# Fitting a nanobody to a helix and strand of acylphosphatase

This site on acylphosphatase asks a binder to cover nonpolar surface without stranding the polar groups around it. A helix and a neighbouring strand present aliphatic and aromatic side chains among acidic residues and backbone groups, which are costly to take out of water unless they find new partners.

The target sequence is: MFRIHVMVSGDVQGVWFRISTQDKANELGLTGWVKNLFSNAVEIVAEGDMDNLALLAGWLQDGPPNATVDKISIEWEEKEESEFSSFEIHR

The starting nanobody (VHH) is: QVQLVESGGGSVQAGGSLRLSCAASGYAFSKFDMGWFRQAPGKEREGVAALNRRTGDTYYADSVKGRFTVSLDNAKNTVYLQMNSLKPEDTALYYCAAGIFTDDGSLRAKFYPYWGQGTQVTVSA

Backbone model:
């Protein structure tokens, strides 16, 4: 199984990004978390199957309809076991 | 399920040219950026060239700037690496890779989860 650590910047706060990410992660059976950073960025950690993580990564390039993603970076790490039991929104 | 298959490797004399191809298939291929990496015997794998699919921006290692060109054919789901003015130092196993990166991550392997098997390029003096 894998983990991704994602940083998304642009017009990505105040546009339902976190709840939309949670909904997408749950649809894909992924666990982890999403939170707003003090900068105009959103940070995501997700764990699960590589192909489902790739689908989440693809969705994150665009985000929800009102978002504008200027930059995205995704780091991949192989994991033996998941550290999370659900996908949560962090404050 | 992204699959990447490189082709076009071979042997060439210094000063010659080769064009590598990377045929890509699988889900969400159009969502990923593409990179070319290489590994010479006894050396670490290094990023060579990359293309950001969203912006069309291209990135090159300093050692290949002006000699190599990365390009994309969307109709064939194929990325190319045109290698001109080849030098013996370009001898390596060349890999196609798919991932998502920012400008400063374009040539860093950790942003690329999907890799081809590699195609050998050998440049004779």
């Amino acid at each position: 199984m894998f983990r991704i650590h994602v940083m998304v910047s642009g017009d990505v706060q105040g546009v339902w990004f976190r709840i939309s990410t949670q909904d997408k992660a749950n649809e894909l059976g992924l666990t982890g978390w999403v939170k707003n950073l003090f900068s105009n960025a959103v940070e995501i950690v997700a764990e699960g199957d590589m192909d489902n993580l790739a689908l989440l990564a693809g969705w994150l390039q665009d985000g929800p309809p009102n978002a504008t993603v200027d930059k995205i970076s995704i780091e991949w790490e192989e994991k033996e076991e998941s550290e999370f039991s659900s996908f949560e929104i962090h404050r | 399920q992204v699959q990447l298959v490189e082709s076009g490797g071979g042997s060439v004399q210094a000063g010659g040219s080769l064009r590598l191809s990377c045929a890509a298939s699988g889900y969400a291929f159009s969502k990923f950026d593409m990179g070319w990496f290489r590994q010479a015997p006894g050396k670490e794998r290094e990023g060579v060239a990359a293309l950001n699919r969203r912006t069309g921006d291209t990135y090159y290692a300093d050692s290949v700037k002006g000699r190599f060109t990365v390009s994309l054919d969307n109709a064939k789901n194929t990325v190319y690496l045109q290698m001109n003015s080849l030098k013996p130092e370009d001898t390596a196993l060349y890999y196609c890779a798919a991932g998502i990166f920012t400008d400063d991550g374009s040539l860093r392997a950790k942003f690329y989860p999907y890799w081809g098997q590699g195609t050998q390029v050998t440049v004779s003096a």

Every structure and binding outcome here is a prediction from a modelled interface, and none is measured. Numbering runs sequentially along each chain and follows no antibody scheme. Each mutant is made from, and compared with, the incumbent, meaning the best design so far.

## The CDR2 flank

What swapping binder Asp57 to Asn does, basically, is leave predicted binding about as it was. Neither residue holds a steady contact with the target, so the charge here seems to matter little. The incumbent keeps Asp57.

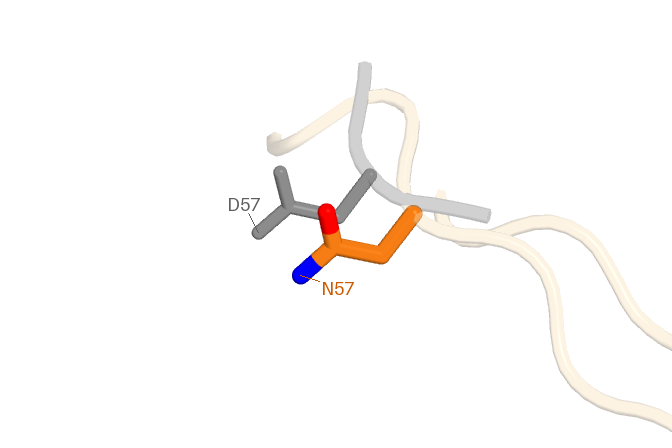
Binder Asp57 to Asn, with the old side chain gray and the new one orange; target residues, blue in close-ups, are too distant to be drawn here. Only one of the repeated predictions is pictured each time, with dashes for its possible hydrogen bonds; the text follows the consensus of the predictions, so the two can differ.

## The loops facing the helix and strand

With the incumbent as the baseline, binder Pro113 to Trp lowers predicted affinity. This CDR3 proline rests against target Trp76, while the mutant has no reliable modelled placement. A bulky indole may not fit here, and the swap is dropped.

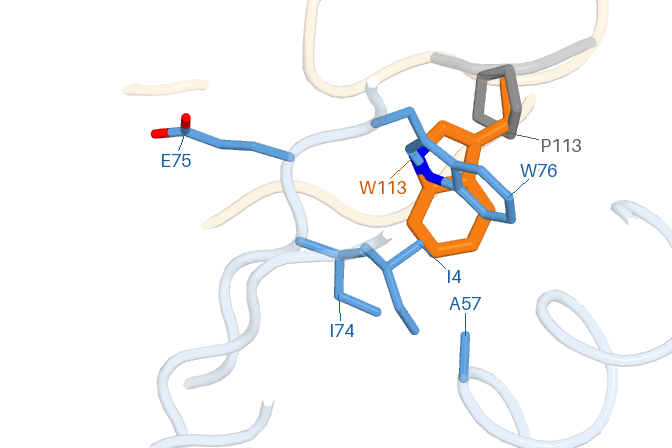
Binder Pro113 to Trp, laid onto the incumbent's pose, with target Ile4, Ala57, Ile74, Glu75 and Trp76.

For the mutant combining binder Phe32 to Asn and Pro113 to Thr, the computed strength of binding shrinks. In the incumbent, Phe32 of CDR1 covers target Ala54 and Pro113 meets target Trp76; the mutant's contacts are uncertain. Both swaps bring polar groups to nonpolar contacts, but their effects cannot be separated here, and neither is kept.

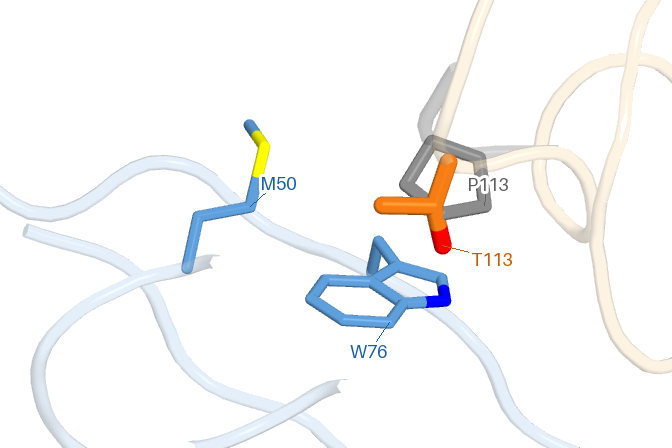
Binder Pro113 to Thr in the double mutant, laid onto the incumbent's pose, with target Met50 and Trp76.

Swapping binder Arg54 to Gln reduces predicted binding. The CDR2 arginine forms a hydrogen bond to the backbone of target Val69, and with glutamine the model settles on no clear arrangement. A shorter, neutral side chain may be unable to supply that bond, and Arg54 stays.

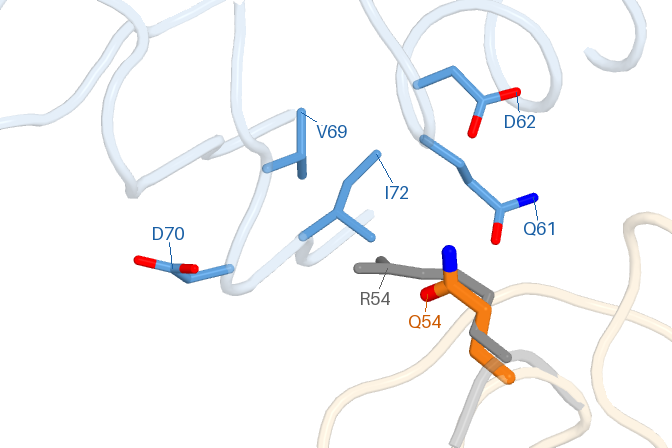
Binder Arg54 to Gln, with target Gln61, Asp62, Val69, Asp70 and Ile72.

Against the incumbent, binder Pro113 to Thr alone lowers modelled affinity. The mutant cannot be placed well enough to say what replaces proline's contact with target Trp76. Threonine's branched side chain may crowd the spot or alter the loop. The swap is unfavorable even with Phe32 intact, and it is set aside.

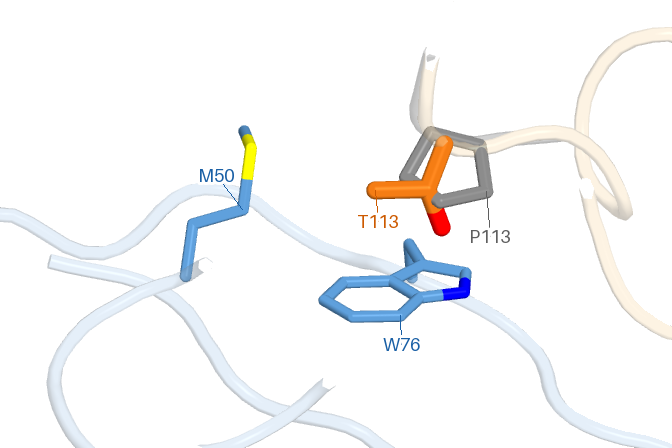
Binder Pro113 to Thr, laid onto the incumbent's pose, with target Met50 and Trp76.

For the binder Lys31 to Asp mutant, the expected strength of binding falls. This CDR1 lysine lies against target Gly58, makes a backbone hydrogen bond to Gln61 and forms a salt bridge with Asp62. The mutant's geometry is unresolved, but reversing the charge plausibly turns attraction to Asp62 into repulsion. Lys31 remains.

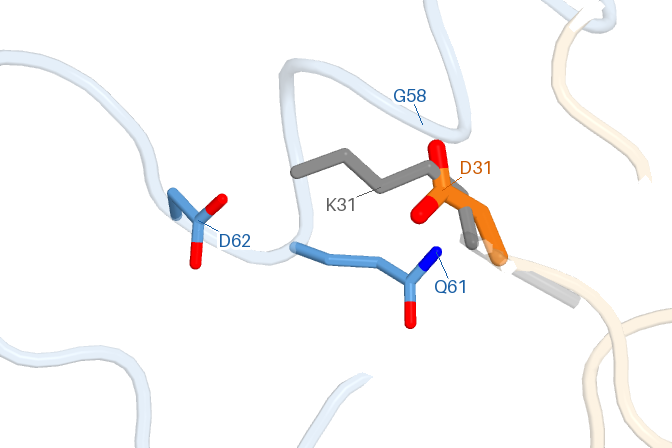
Binder Lys31 to Asp, with target Gly58, Gln61 and Asp62.

What binder Phe111 to Trp does is reduce predicted binding. The CDR3 phenyl ring lies along target Ile74 and Glu75 on the strand, whereas tryptophan yields no trustworthy complex. The larger ring may fit that surface poorly, and the incumbent stands.

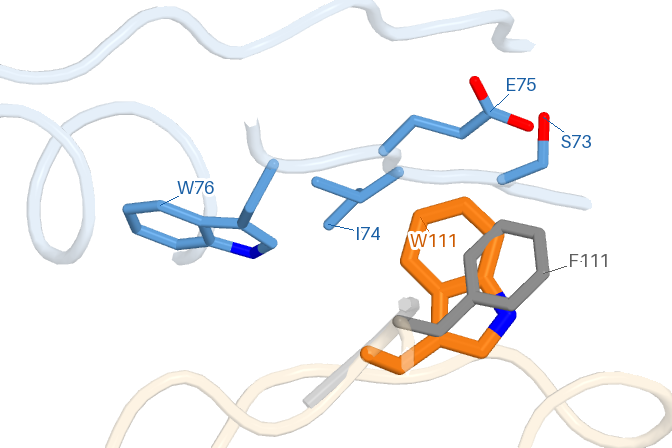
Binder Phe111 to Trp, with target Ser73, Ile74, Glu75 and Trp76.

Relative to the incumbent, binder Arg54 to Tyr lowers computed affinity. The model leaves open whether anything replaces the hydrogen bond to the backbone of target Val69. Tyrosine and glutamine can both donate hydrogen bonds, so arginine's reach or positive charge probably matters too. Arg54 is retained.

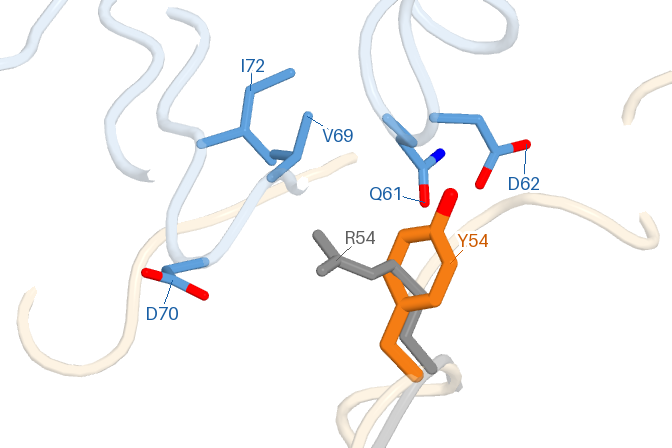
Binder Arg54 to Tyr, laid onto the incumbent's pose, with target Gln61, Asp62, Val69, Asp70 and Ile72.

For the binder Pro113 to Gly mutant, the predicted strength of binding grows greatly. Proline sits against target Trp76, while glycine only grazes Met50 and Trp76, so direct contact does not explain the gain. Since tryptophan and threonine both fare worse, removing the side chain may relieve crowding or let the loop adopt a better backbone shape. This mutant becomes the incumbent.

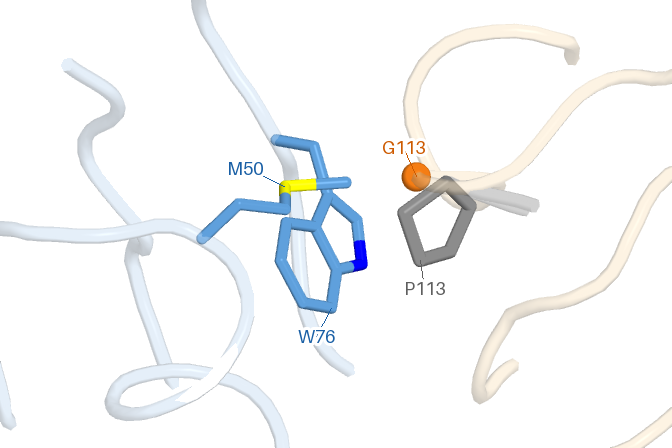
Binder Pro113 to Gly, with target Met50 and Trp76.

## Around target Ala54 and Trp76

What binder Phe32 to Trp does, basically, is boost modelled binding. Phenylalanine contacts target Ala54, while tryptophan reaches both Ala54 on the helix and Trp76 on the strand. The backbone hydrogen bond from binder Lys31 to target Gln61 is lost, but the wider nonpolar coverage appears to outweigh it. Trp32 joins Gly113 in the incumbent.

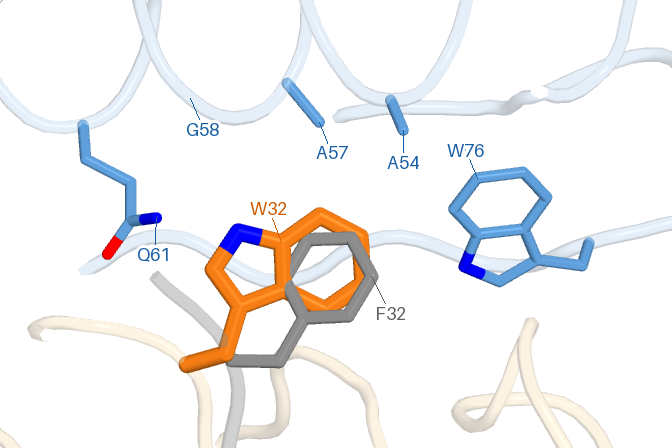
Binder Phe32 to Trp, with target Ala54, Ala57, Gly58, Gln61 and Trp76.

With that incumbent as the baseline, binder Tyr27 to Val together with Trp32 to Ile sharply lowers predicted affinity. Tyr27 leans on target Leu55 and Trp32 spans target Ala54 and Trp76, but the mutant finds no convincing placement. Shorter aliphatic groups may fail to reach what these CDR1 rings cover. Neither swap can be blamed alone, and both are discarded.

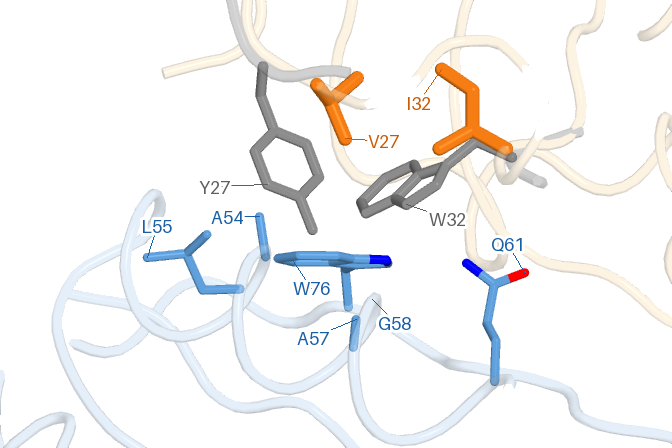
Binder Tyr27 to Val and Trp32 to Ile, laid onto the incumbent's pose, with target Ala54, Leu55, Ala57, Gly58, Gln61 and Trp76.

For the binder Tyr112 to Met mutant, the computed strength of binding shrinks greatly. The tyrosine only brushes target Trp76, too little to explain the loss, and the mutant's interface is uncertain. The ring may instead support the shape of CDR3 in a way that flexible methionine cannot. The swap is not kept.

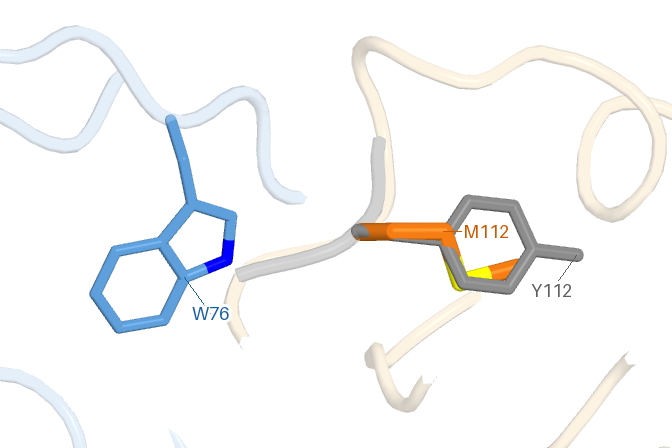
Binder Tyr112 to Met, with target Trp76.

Swapping binder Phe111 to Ser and Gly113 to Arg together greatly reduces expected binding. In the incumbent, Phe111 lies against target Glu75 and Gly113 skims target Met50 and Trp76; no dependable contacts emerge for the mutant. Losing the ring, filling the space that glycine leaves, or both could be responsible. The incumbent is unchanged.

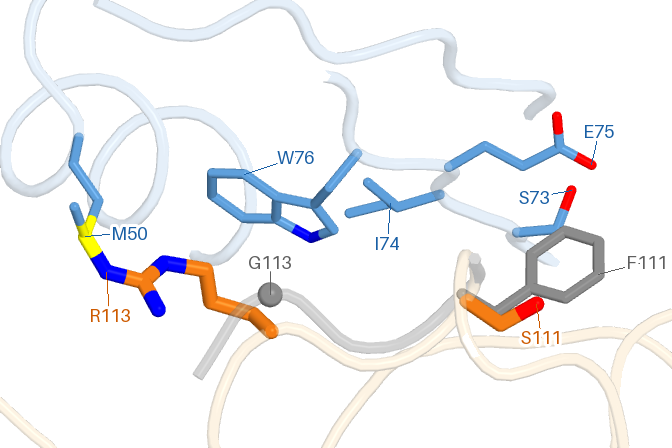
Binder Phe111 to Ser and Gly113 to Arg, with target Met50, Ser73, Ile74, Glu75 and Trp76.

## The seam between helix and strand, and its edges

Compared with the incumbent, binder Ile100 to Met with Tyr114 to Phe raises predicted affinity. In CDR3, Met100 preserves isoleucine's contacts with target Gln61, Ile72 and Ile74, including the backbone-to-backbone hydrogen bond with Ile74, and also reaches Ala57. Phe114 gives up tyrosine's hydrogen bond to target Asp51, keeps Met50 and Ala54, and adds Trp76. Binder Trp32 now meets target Ala57 as well.

A longer, flexible side chain and a less polar ring plausibly fill the seam more snugly. The credit belongs to the pair, since neither is tested alone, and both are carried forward.

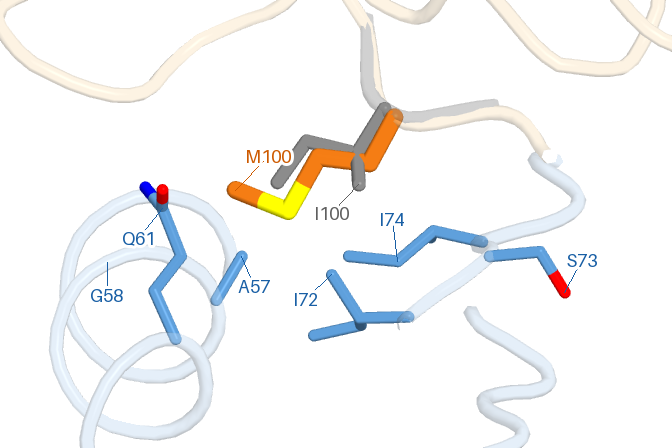
Binder Ile100 to Met, with target Ala57, Gly58, Gln61, Ile72, Ser73 and Ile74.

For the binder Tyr112 to Phe mutant, the modelled strength of binding grows. Either ring makes only glancing contact with target Trp76, and the differences appear elsewhere: binder Lys31 regains its backbone hydrogen bond to target Gln61, and binder Arg54 gains contact with target Asp70. Removing the hydroxyl while keeping the ring, which methionine lacks, may let the nanobody seat better. Phe112 enters the incumbent.

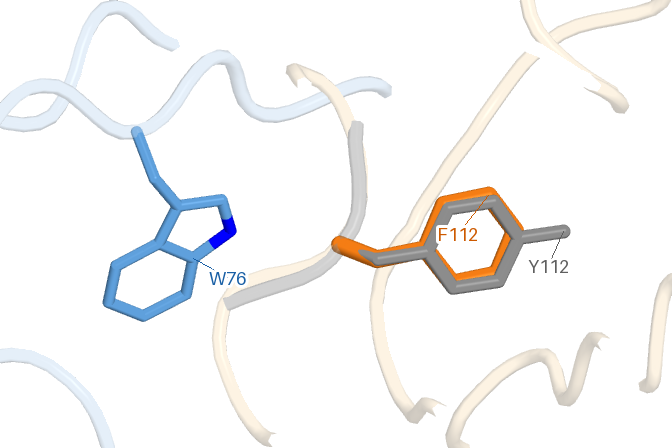
Binder Tyr112 to Phe, with target Trp76.

What binder Lys31 to Leu does is reduce predicted binding. The salt bridge with target Asp62 and the backbone hydrogen bond to Gln61 give way to a faint contact with Gln61. With both neutral and acidic replacements falling short, the positive charge itself appears useful. Lys31 stays.

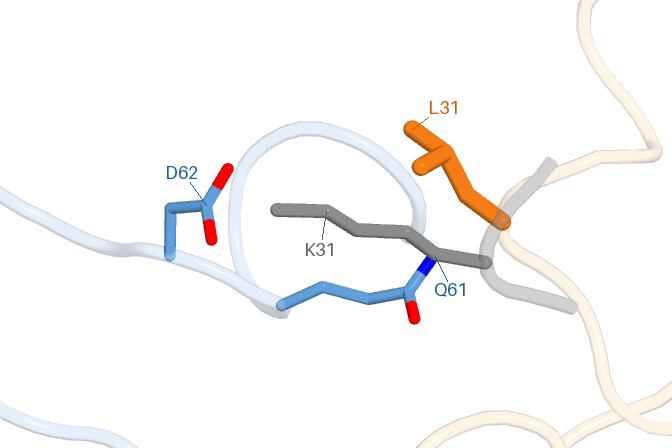
Binder Lys31 to Leu, with target Gln61 and Asp62.

Against the incumbent, binder Arg54 to Met plus Phe111 to Asn steeply lowers computed affinity. Met54 still touches target Val69, but loses arginine's contact with Asp70 and its hydrogen bonds to the backbones of Gln61 and Val69. Asn111 trades the ring's coverage of target Ser73, Ile74 and Glu75 for a hydrogen bond to the Ile74 backbone. That bond apparently cannot repay the combined losses, though each swap's share is unknown. Neither is kept.

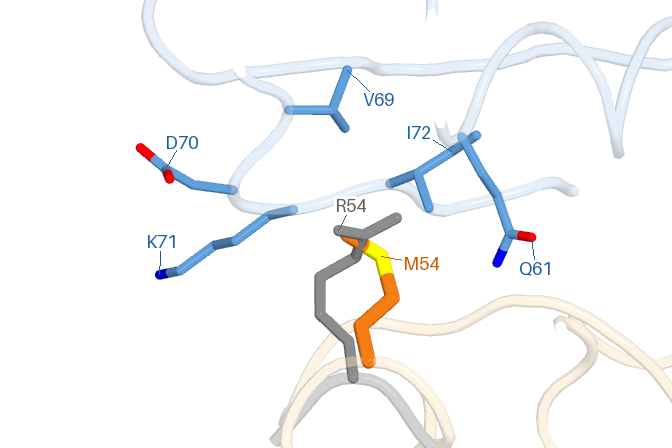
Binder Arg54 to Met, with target Gln61, Val69, Asp70, Lys71 and Ile72.

For the binder Phe101 to Tyr mutant, the predicted strength of binding shrinks greatly. Both rings make only marginal contact with target Ile72 and Ser73. However, binder Arg54 loses its packing against target Val69 and Asp70, and binder Thr102 loses its contact with target Lys71. The added hydroxyl may disturb how CDR3 and CDR2 sit together, and Phe101 is retained.

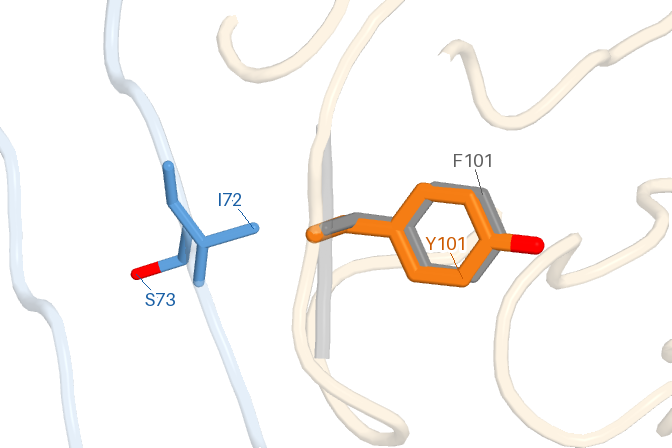
Binder Phe101 to Tyr, with target Ile72 and Ser73.

## The whole interface

The best design carries Phe32 to Trp, Ile100 to Met, Tyr112 to Phe, Pro113 to Gly and Tyr114 to Phe. It is predicted to bind far better than the starting nanobody, and its interface is modelled with confidence.

Its sequence is: QVQLVESGGGSVQAGGSLRLSCAASGYAFSKWDMGWFRQAPGKEREGVAALNRRTGDTYYADSVKGRFTVSLDNAKNTVYLQMNSLKPEDTALYYCAAGMFTDDGSLRAKFFGFWGQGTQVTVSA

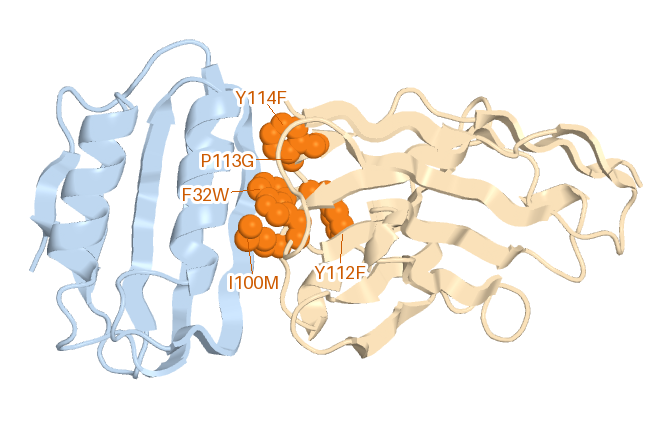
The final complex, with the target pale blue, the binder pale orange and the side chains that differ from the start as orange spheres.

The predictions favor a binder that spans helix and strand with nonpolar side chains. Binder Trp32 provides a broad ring over target Ala54, Ala57 and Trp76. Met100 and Phe114, favored as a pair, cover the seam from target Ile72 and Ile74 to Met50 and Trp76, while Phe111 lays a phenyl ring along the strand. Beside these, the models prefer glycine at binder position 113 and rings without hydroxyls at 101 and 112, although all three have little direct contact with the target.

At the edges, the predictions favor long, positively charged side chains: binder Lys31 for target Asp62, and binder Arg54 for the backbone at target Gln61 and Val69. Binder Lys110 forms a salt bridge with target Glu75 and pairs with the Trp76 backbone, and binder Thr102 meets target Lys71, though no mutant tests either. The changes to avoid, on these predictions, are removing the positive charge at 31 or 54, enlarging the ring at 111, losing the ring at 112, adding a hydroxyl at 101 and putting a bulky or branched side chain at 113.